# Edits to a minibinder against a carboxymuconolactone decarboxylase-like protein

The target was a carboxymuconolactone decarboxylase-like domain-containing protein from Pseudomonadota.

Target sequence: MQAEYRLTLPALTAEQAQPLSRSLLEEAEAKLGFVPNMYRVMANSPGLLDTYIHGYTRFREDSGFTPAEQEVVLLAVSRENGCSYCVAAHCFLADHMSKVPVDVTDAIRDGRPVADAKLAVLSAFSQTMVDSRGLPSRDDVAAFLGAGYSERHILEIILAIAVKTLSNYANHLFHTPVDDLFAARAWAG

Starting minibinder, the first baseline: NTVDLSKYDLTDEDEQADLIVDMLQIMSFKELRLAVKSIAADMSEEDGEQLMKVYRMFMQAYLN

Structure prediction before any mutation:
């Protein structure tokens, strides 16, 4: 989904950016060989860009979720936030990362029951955290812990929600198009 | 520690994405960047440019 208003701020180069953003864009270039488009638009707010990169990195590296579980959380949050770009991107990632079955990612994208019991609990709890704005019921928490997750994982889902709000909302306001590579996984919302 | 390139049809974007995923599982971002660049350099100019495009698109998705 896209916001009615489209932001007119430019996708900055490192030379155009304020010192903190410049450093972050230069580090991305050195590491990746290019600067992601989303980083360039986020660079208009150094605090937003810095928070996003750091938080996203901590979630990926230190959350204690497997790569498959990470994609389930990120997809479920992005779907609840209505970010068509992020839903397509994370479905594409999940398809190619061999640990998430396509029927699971399709179910999460489309709001259908998830066949894998543990991933179903993870997806449902992530959705509840977004929808309730951090106010899950005792029964919701009991189901999550009963599936083998921990209270620490609840904090990691808070981190994922915060980070994806930064990217999902930026994509809404900048009208980020779904790339052709992800087109087969597009979601109308 | 290495990926068998013969397993992939490197003219196919989906299989290029599969290759990138498999390399990401065993490499740092810097190692992945260098490996993809090296593979692209051994391809035709057109196919190498396609692989580099898929690499950038995949990494944008992965970092989003």

Every structure and every verdict on binding here came from prediction, not measurement.

## 1. Lys30 and Asn64

Changing binder lysine 30 to arginine and asparagine 64 to tyrosine left predicted binding about the same. Lys30 had only grazed target Lys31, whereas Arg30 rested against it, formed a salt bridge with target Glu27 and hydrogen-bonded to the backbone of target Ala30. Tyr64 kept the packing on target Met38 and Tyr85 and added a bond from its backbone to target Tyr56. Losses elsewhere, including a hydrogen bond from binder Gln60 to target Asn37, may have offset these gains. Neither edit was kept.

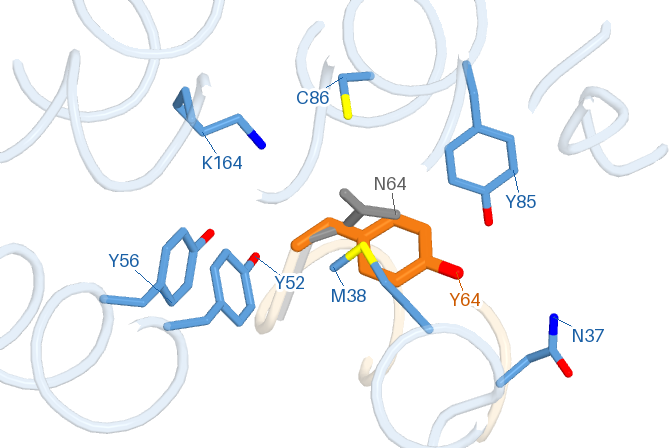
Asparagine 64 to tyrosine, with the old side chain gray, the new one orange, and target residues including Met38, Tyr56 and Tyr85 blue. Throughout, dashed lines are the polar contacts of just the one model drawn; the discussion ignores those that don't recur across predictions.

## 2. Asp14

Editing binder aspartate 14 to alanine made no appreciable difference to predicted affinity, and the baseline stood. Asp14, in the first helix, had leaned on target His96, which the shorter alanine scarcely reached. That contact appeared to contribute little.

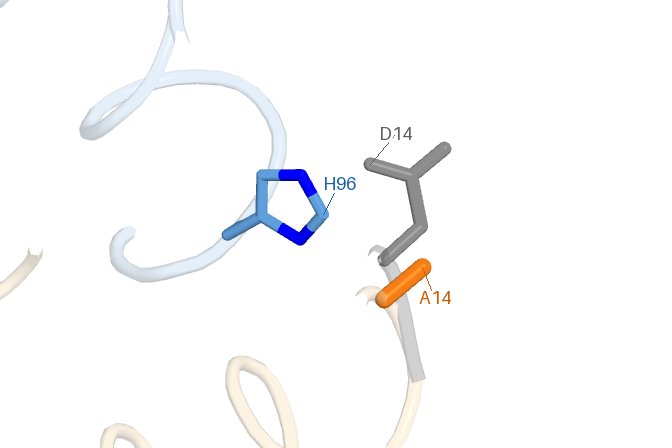
Aspartate 14 to alanine, beside target His96.

## 3. Met57

The candidate changing binder methionine 57 to glutamine came out ahead in the prediction and became the baseline. From the third helix, both side chains lay against target Asp179 and Leu181, but glutamine also hydrogen-bonded to the backbone of Leu181. An amide can donate a hydrogen bond where methionine cannot, which probably suited this target loop.

Nearby, binder Lys53 gained a salt bridge with target Asp180, binder Val54 met target Leu181, and binder Gln60 bonded to target Asp179.

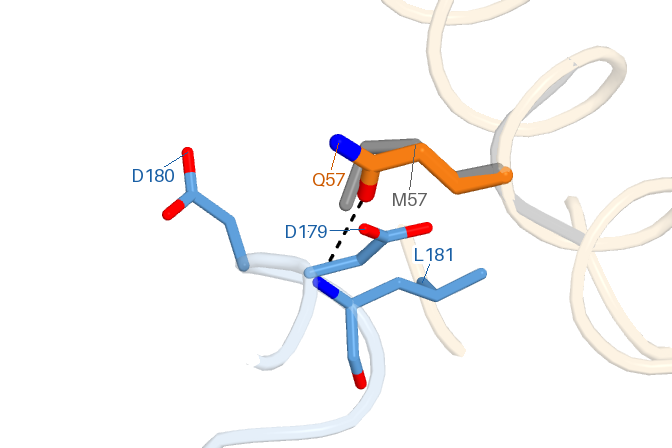
Methionine 57 to glutamine, with target Asp179, Asp180 and Leu181.

## 4. Glu46

Predicted binding was essentially unchanged by switching binder glutamate 46 to lysine, so the edit was dropped. Neither residue made steady contact with the target from this part of the third helix, which likely explained why reversing the charge was tolerated.

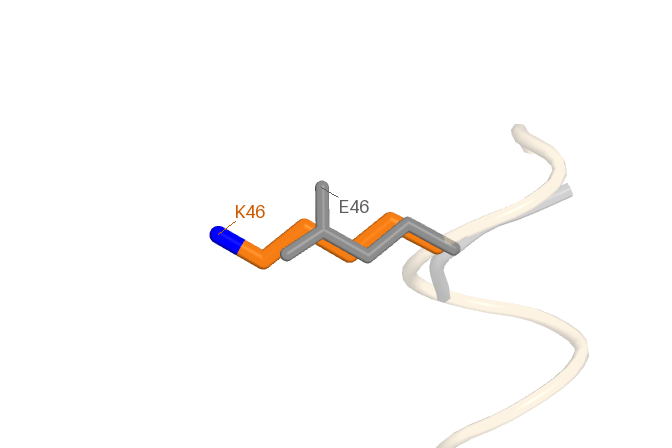
Glutamate 46 to lysine, with no target residue near enough to draw.

## 5. Gln57

Changing binder glutamine 57 to phenylalanine was predicted to weaken binding greatly, and glutamine stayed. The ring still touched target Leu181 but gave up the hydrogen bond to its backbone and the packing on target Asp179. Binder Lys53 and Val54 also lost their contacts with this loop. A bulky nonpolar ring seemed a poor substitute for the amide.

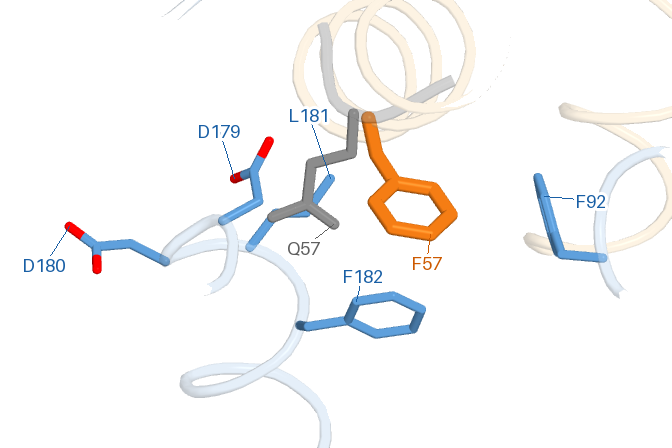
Glutamine 57 to phenylalanine, with target Phe92 and Asp179 through Phe182.

## 6. Gln60 and Ala61

A candidate combining binder glutamine 60 to leucine with alanine 61 to isoleucine fell far behind in the prediction and was set aside. In the baseline, Gln60 hydrogen-bonded to target Asn37 and Asp179, while Ala61 nestled against target Ala89, Leu93 and Phe182.

The edited binder could not be placed reliably, so its contacts were unknown. Leucine lacks hydrogen-bonding side-chain atoms and isoleucine needs more room than alanine, so either edit, or both, could have been responsible.

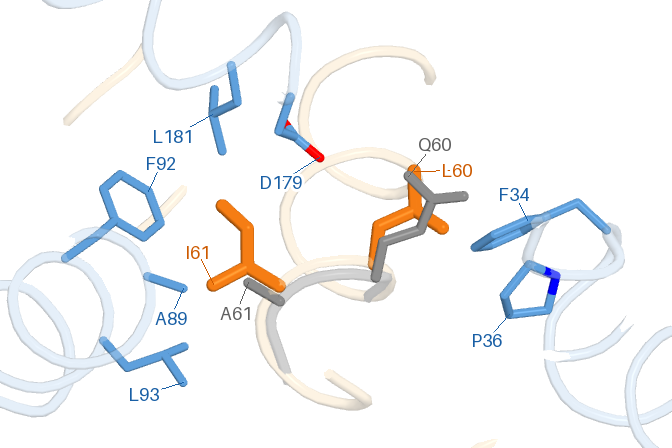
Glutamine 60 to leucine and alanine 61 to isoleucine, with target residues including Phe34, Ala89, Leu93 and Asp179.

## 7. Val54 and Leu63

Predicted affinity was lower after editing binder valine 54 to methionine and leucine 63 to methionine, and neither was retained. Met54 still touched target Leu181, and Met63 added target Pro36 to the existing contacts with Leu32 and Tyr39. However, binder Gln57 lost its bond to the backbone of target Leu181, and binder Asn64 its bond to target Asn171. The longer side chains may have shifted the helix enough to disturb these polar contacts.

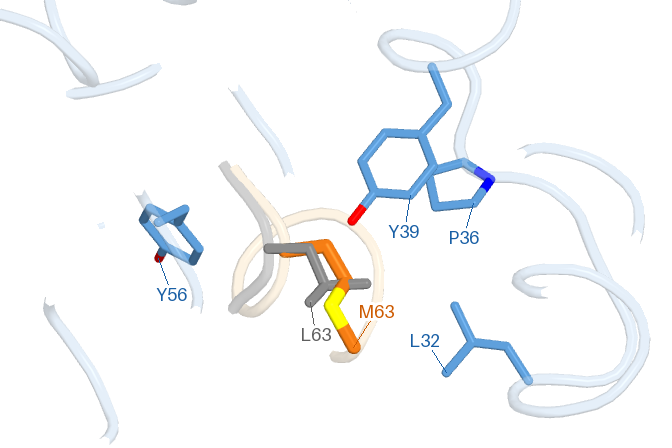
Leucine 63 to methionine, with target Leu32, Pro36, Tyr39 and Tyr56.

## 8. Asp14 and Asp18

Together, binder aspartate 14 to threonine and aspartate 18 to glutamate came out about level in the prediction, leaving the baseline in place. Thr14 lost touch with target His96, while Glu18 preserved the hydrogen bond to that histidine and formed a salt bridge with target Lys99. These changes were presumably minor or cancelled out.

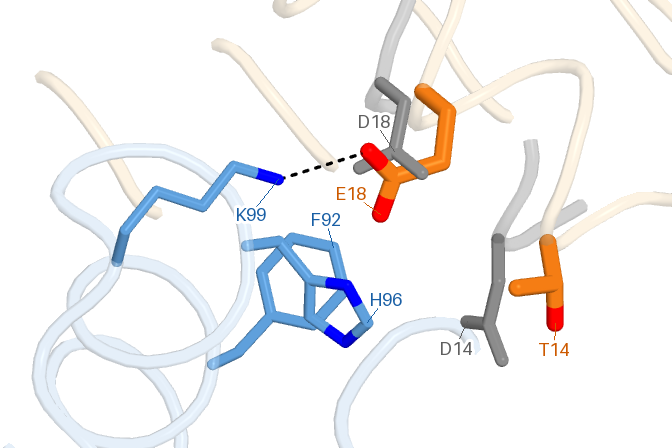
Aspartate 14 to threonine and aspartate 18 to glutamate, with target Phe92, His96 and Lys99.

## 9. Gln16 and Arg33

Changing binder glutamine 16 to methionine and arginine 33 to asparagine improved predicted binding, and both edits entered the baseline. Position 16 had no lasting target contact before or after. In the second helix, Asn33 stayed against target Leu32 but lost arginine's contact with target Gly33 and its bond to the backbone of target Ala30. The contacts did not explain the gain, and neither edit was tested alone.

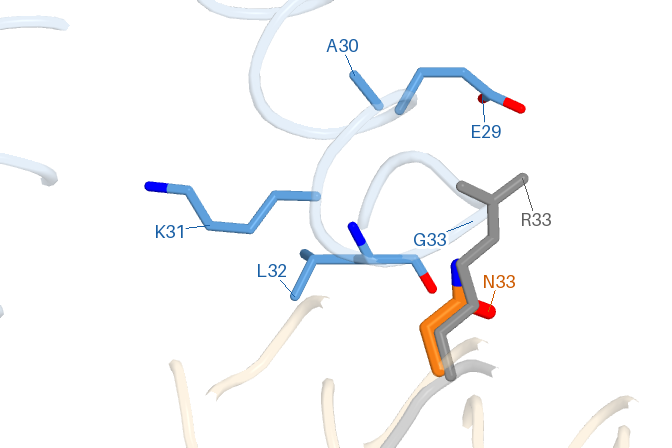
Arginine 33 to asparagine, with target Glu29 through Gly33.

## 10. Phe29

Editing binder phenylalanine 29 to glutamine left predicted affinity much as it was, so Phe29 remained. The ring had rested on target Leu32, and glutamine touched both that residue and target Lys31. An aromatic side chain did not seem necessary here.

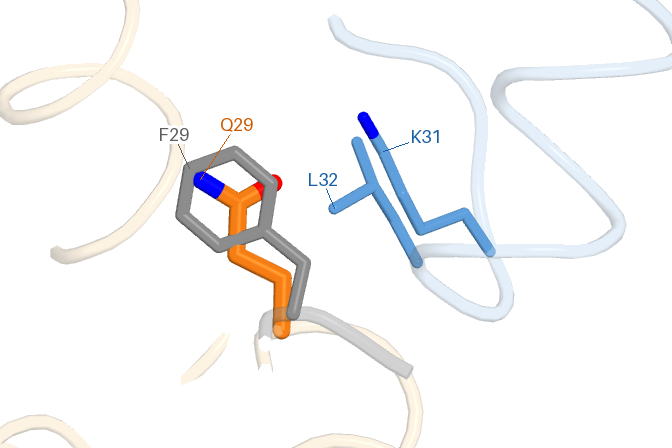
Phenylalanine 29 to glutamine, with target Lys31 and Leu32.

## 11. Tyr55 and Gln57

The candidate carrying tyrosine 55 to isoleucine and glutamine 57 to glutamate was expected to be a much weaker binder and was discarded. Binder Tyr55 had packed against target Phe34 and hydrogen-bonded to the backbone of target Leu32, whereas Ile55 made no steady contact.

Binder Glu57 retained a backbone bond with target Leu181 but brought negative charge close to target Asp179 and Asp180. Both the missing tyrosine and charge repulsion were plausible causes, and this candidate could not separate them.

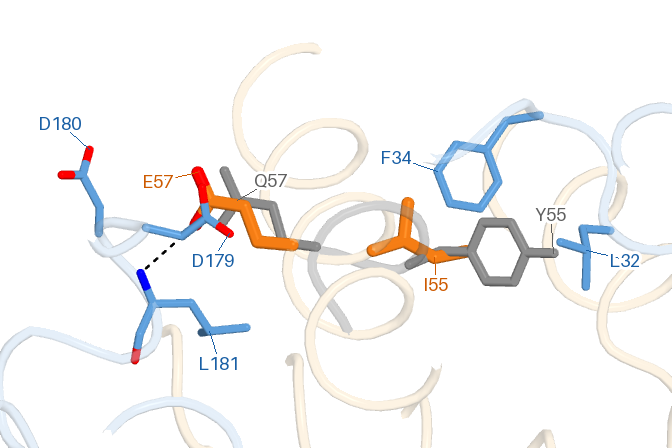
Tyrosine 55 to isoleucine and glutamine 57 to glutamate, with target Leu32, Phe34 and Asp179 through Leu181.

## 12. Val21

Changing binder valine 21 to glycine was predicted to strengthen binding, and this candidate became the baseline. Valine had pressed against target His96 and Met97, which glycine hardly touched. Instead, binder Leu24 and Gln25 reached target Met97 and binder Asn64 met target Cys86, although binder Lys53 lost its salt bridge. Glycine usually costs a helix some stability, but here removing the side chain may have let its neighbors settle closer to the target.

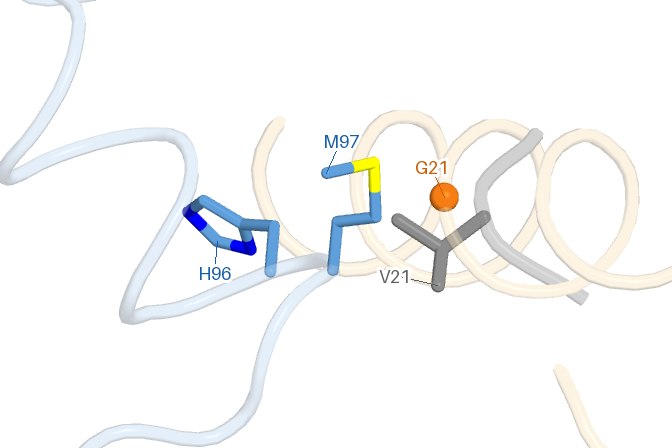
Valine 21 to glycine, with target His96 and Met97.

## 13. Glu13

Predicted binding held steady when binder glutamate 13 was changed to methionine, and the edit was not kept. Glu13 had lain against target Leu181, while methionine only brushed it. The more hydrophobic side chain apparently found no useful packing.

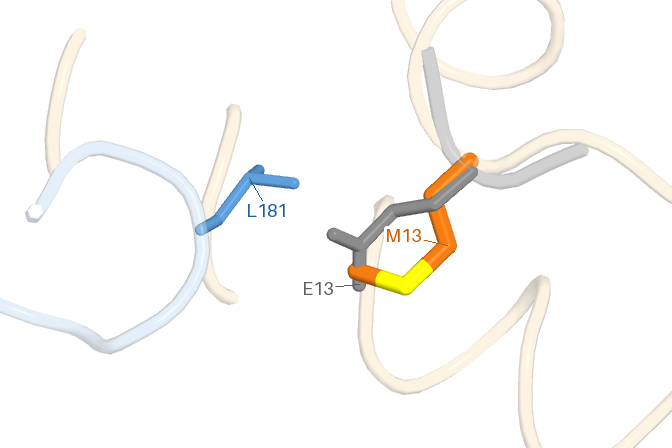
Glutamate 13 to methionine, beside target Leu181.

## 14. Gln57 and Ala61

Pairing binder glutamine 57 to methionine with alanine 61 to leucine sharply reduced predicted binding, so the baseline stood. Met57 lacked the bond to the backbone of target Leu181. Leu61 reached target Tyr85 and Phe92 but left Leu93, and binder Gln60 lost its bond to target Asp179. Candidate 3 had already favored glutamine over methionine, and crowding at position 61 may have added to the cost.

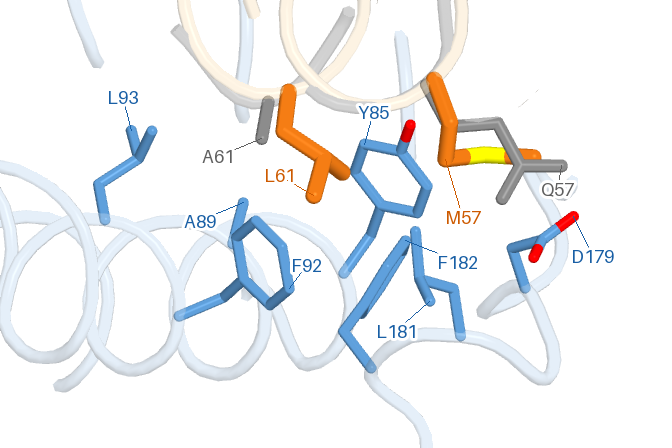
Glutamine 57 to methionine and alanine 61 to leucine, with target residues including Ala89, Leu93, Leu181 and Phe182.

## 15. Tyr62

Editing binder tyrosine 62 to aspartate lowered predicted affinity, and tyrosine was retained. Tyr62 had packed against target Arg60, Leu93 and Met97. Aspartate formed a salt bridge with that arginine and still touched the leucine, but no longer reached the methionine. The charge pair seemingly could not replace the ring's broad contact.

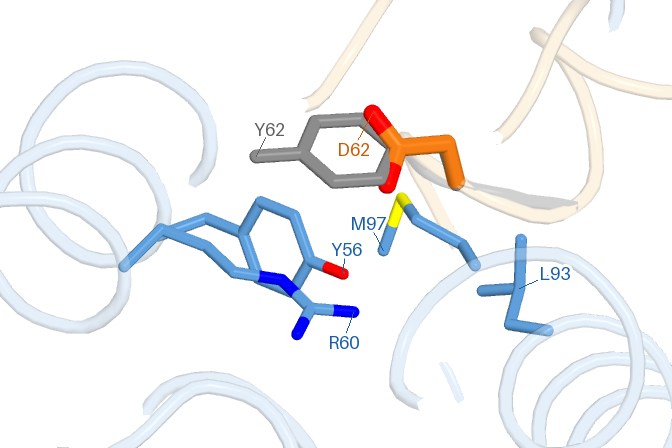
Tyrosine 62 to aspartate, with target Tyr56, Arg60, Leu93 and Met97.

## 16. Tyr55

The candidate changing binder tyrosine 55 to alanine came out far behind in the prediction and was dropped. Alanine lost both the packing on target Phe34 and the bond to the backbone of target Leu32, and binder Asn33 also parted from that leucine. This single edit suggested that losing tyrosine could account for much of the result in candidate 11, though it did not distinguish the ring's role from the hydroxyl's.

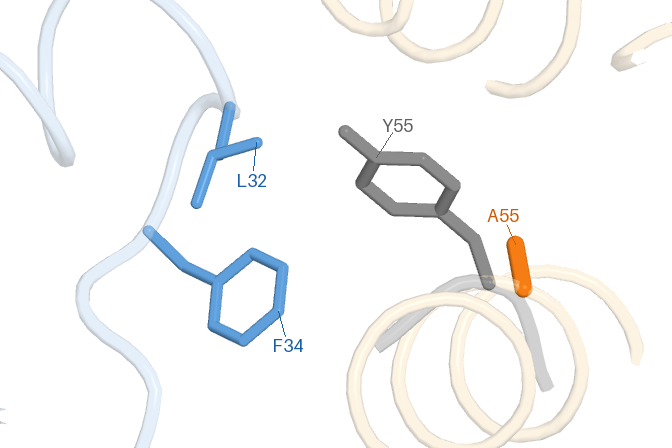
Tyrosine 55 to alanine, with target Leu32 and Phe34.

## 17. Asp14 and Tyr62

Combining binder aspartate 14 to threonine with tyrosine 62 to glutamate was predicted to weaken binding, and neither edit was adopted. Thr14 only skimmed target His96. Glu62 paired with target Arg60 and touched target Met97 but lost target Leu93. Since position 14 had tolerated earlier edits, removing the tyrosine ring was the likelier cause.

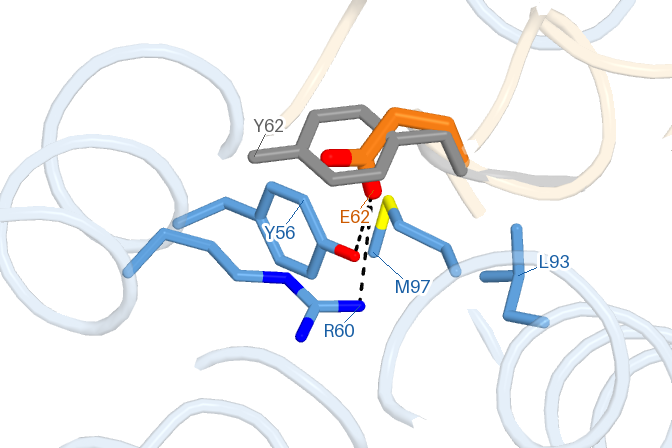
Tyrosine 62 to glutamate, with target Tyr56, Arg60, Leu93 and Met97.

## The final design and what the predictions favored

The best design was candidate 12, carrying glutamine 16 to methionine, valine 21 to glycine, arginine 33 to asparagine and methionine 57 to glutamine. Its interface was modelled confidently, and its predicted binding was far better than that of the start.

Final sequence: NTVDLSKYDLTDEDEMADLIGDMLQIMSFKELNLAVKSIAADMSEEDGEQLMKVYRQFMQAYLN

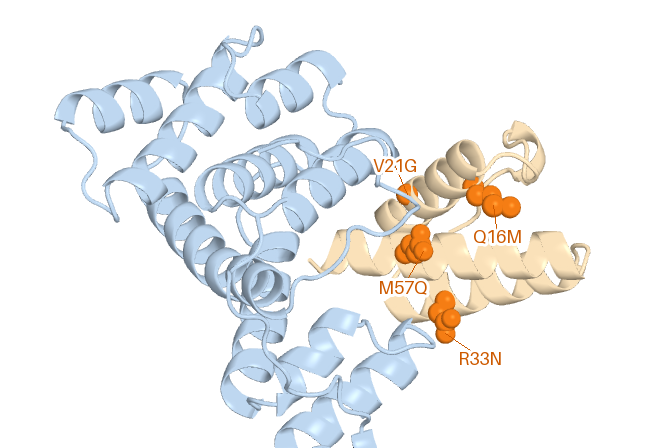
The final complex, with the target pale blue, the binder pale orange and side chains that differ from the start as orange spheres.

The binder's third helix carried most of the modelled interface. There, the predictions favored tyrosine at 55 against target Leu32 and Phe34, a neutral hydrogen-bonding glutamine at 57 beside the target's acidic loop, and tyrosine at 62 across target Arg60, Leu93 and Met97. They also supported keeping the binder's polar Gln60, small Ala61, and nonpolar Val54 and Leu63, although these were only tested in paired edits. In the first helix, they preferred glycine to valine at 21, facing target His96 and Met97.

Binder positions 13, 14, 18, 29, 30, 46 and 64 tolerated the edits tried without predicted benefit. The predictions argued against nonpolar replacements at 57, small or aliphatic residues at 55, and trading the ring at 62 for a salt bridge. With less certainty, they also discouraged extra bulk at 61 and negative charge at 57.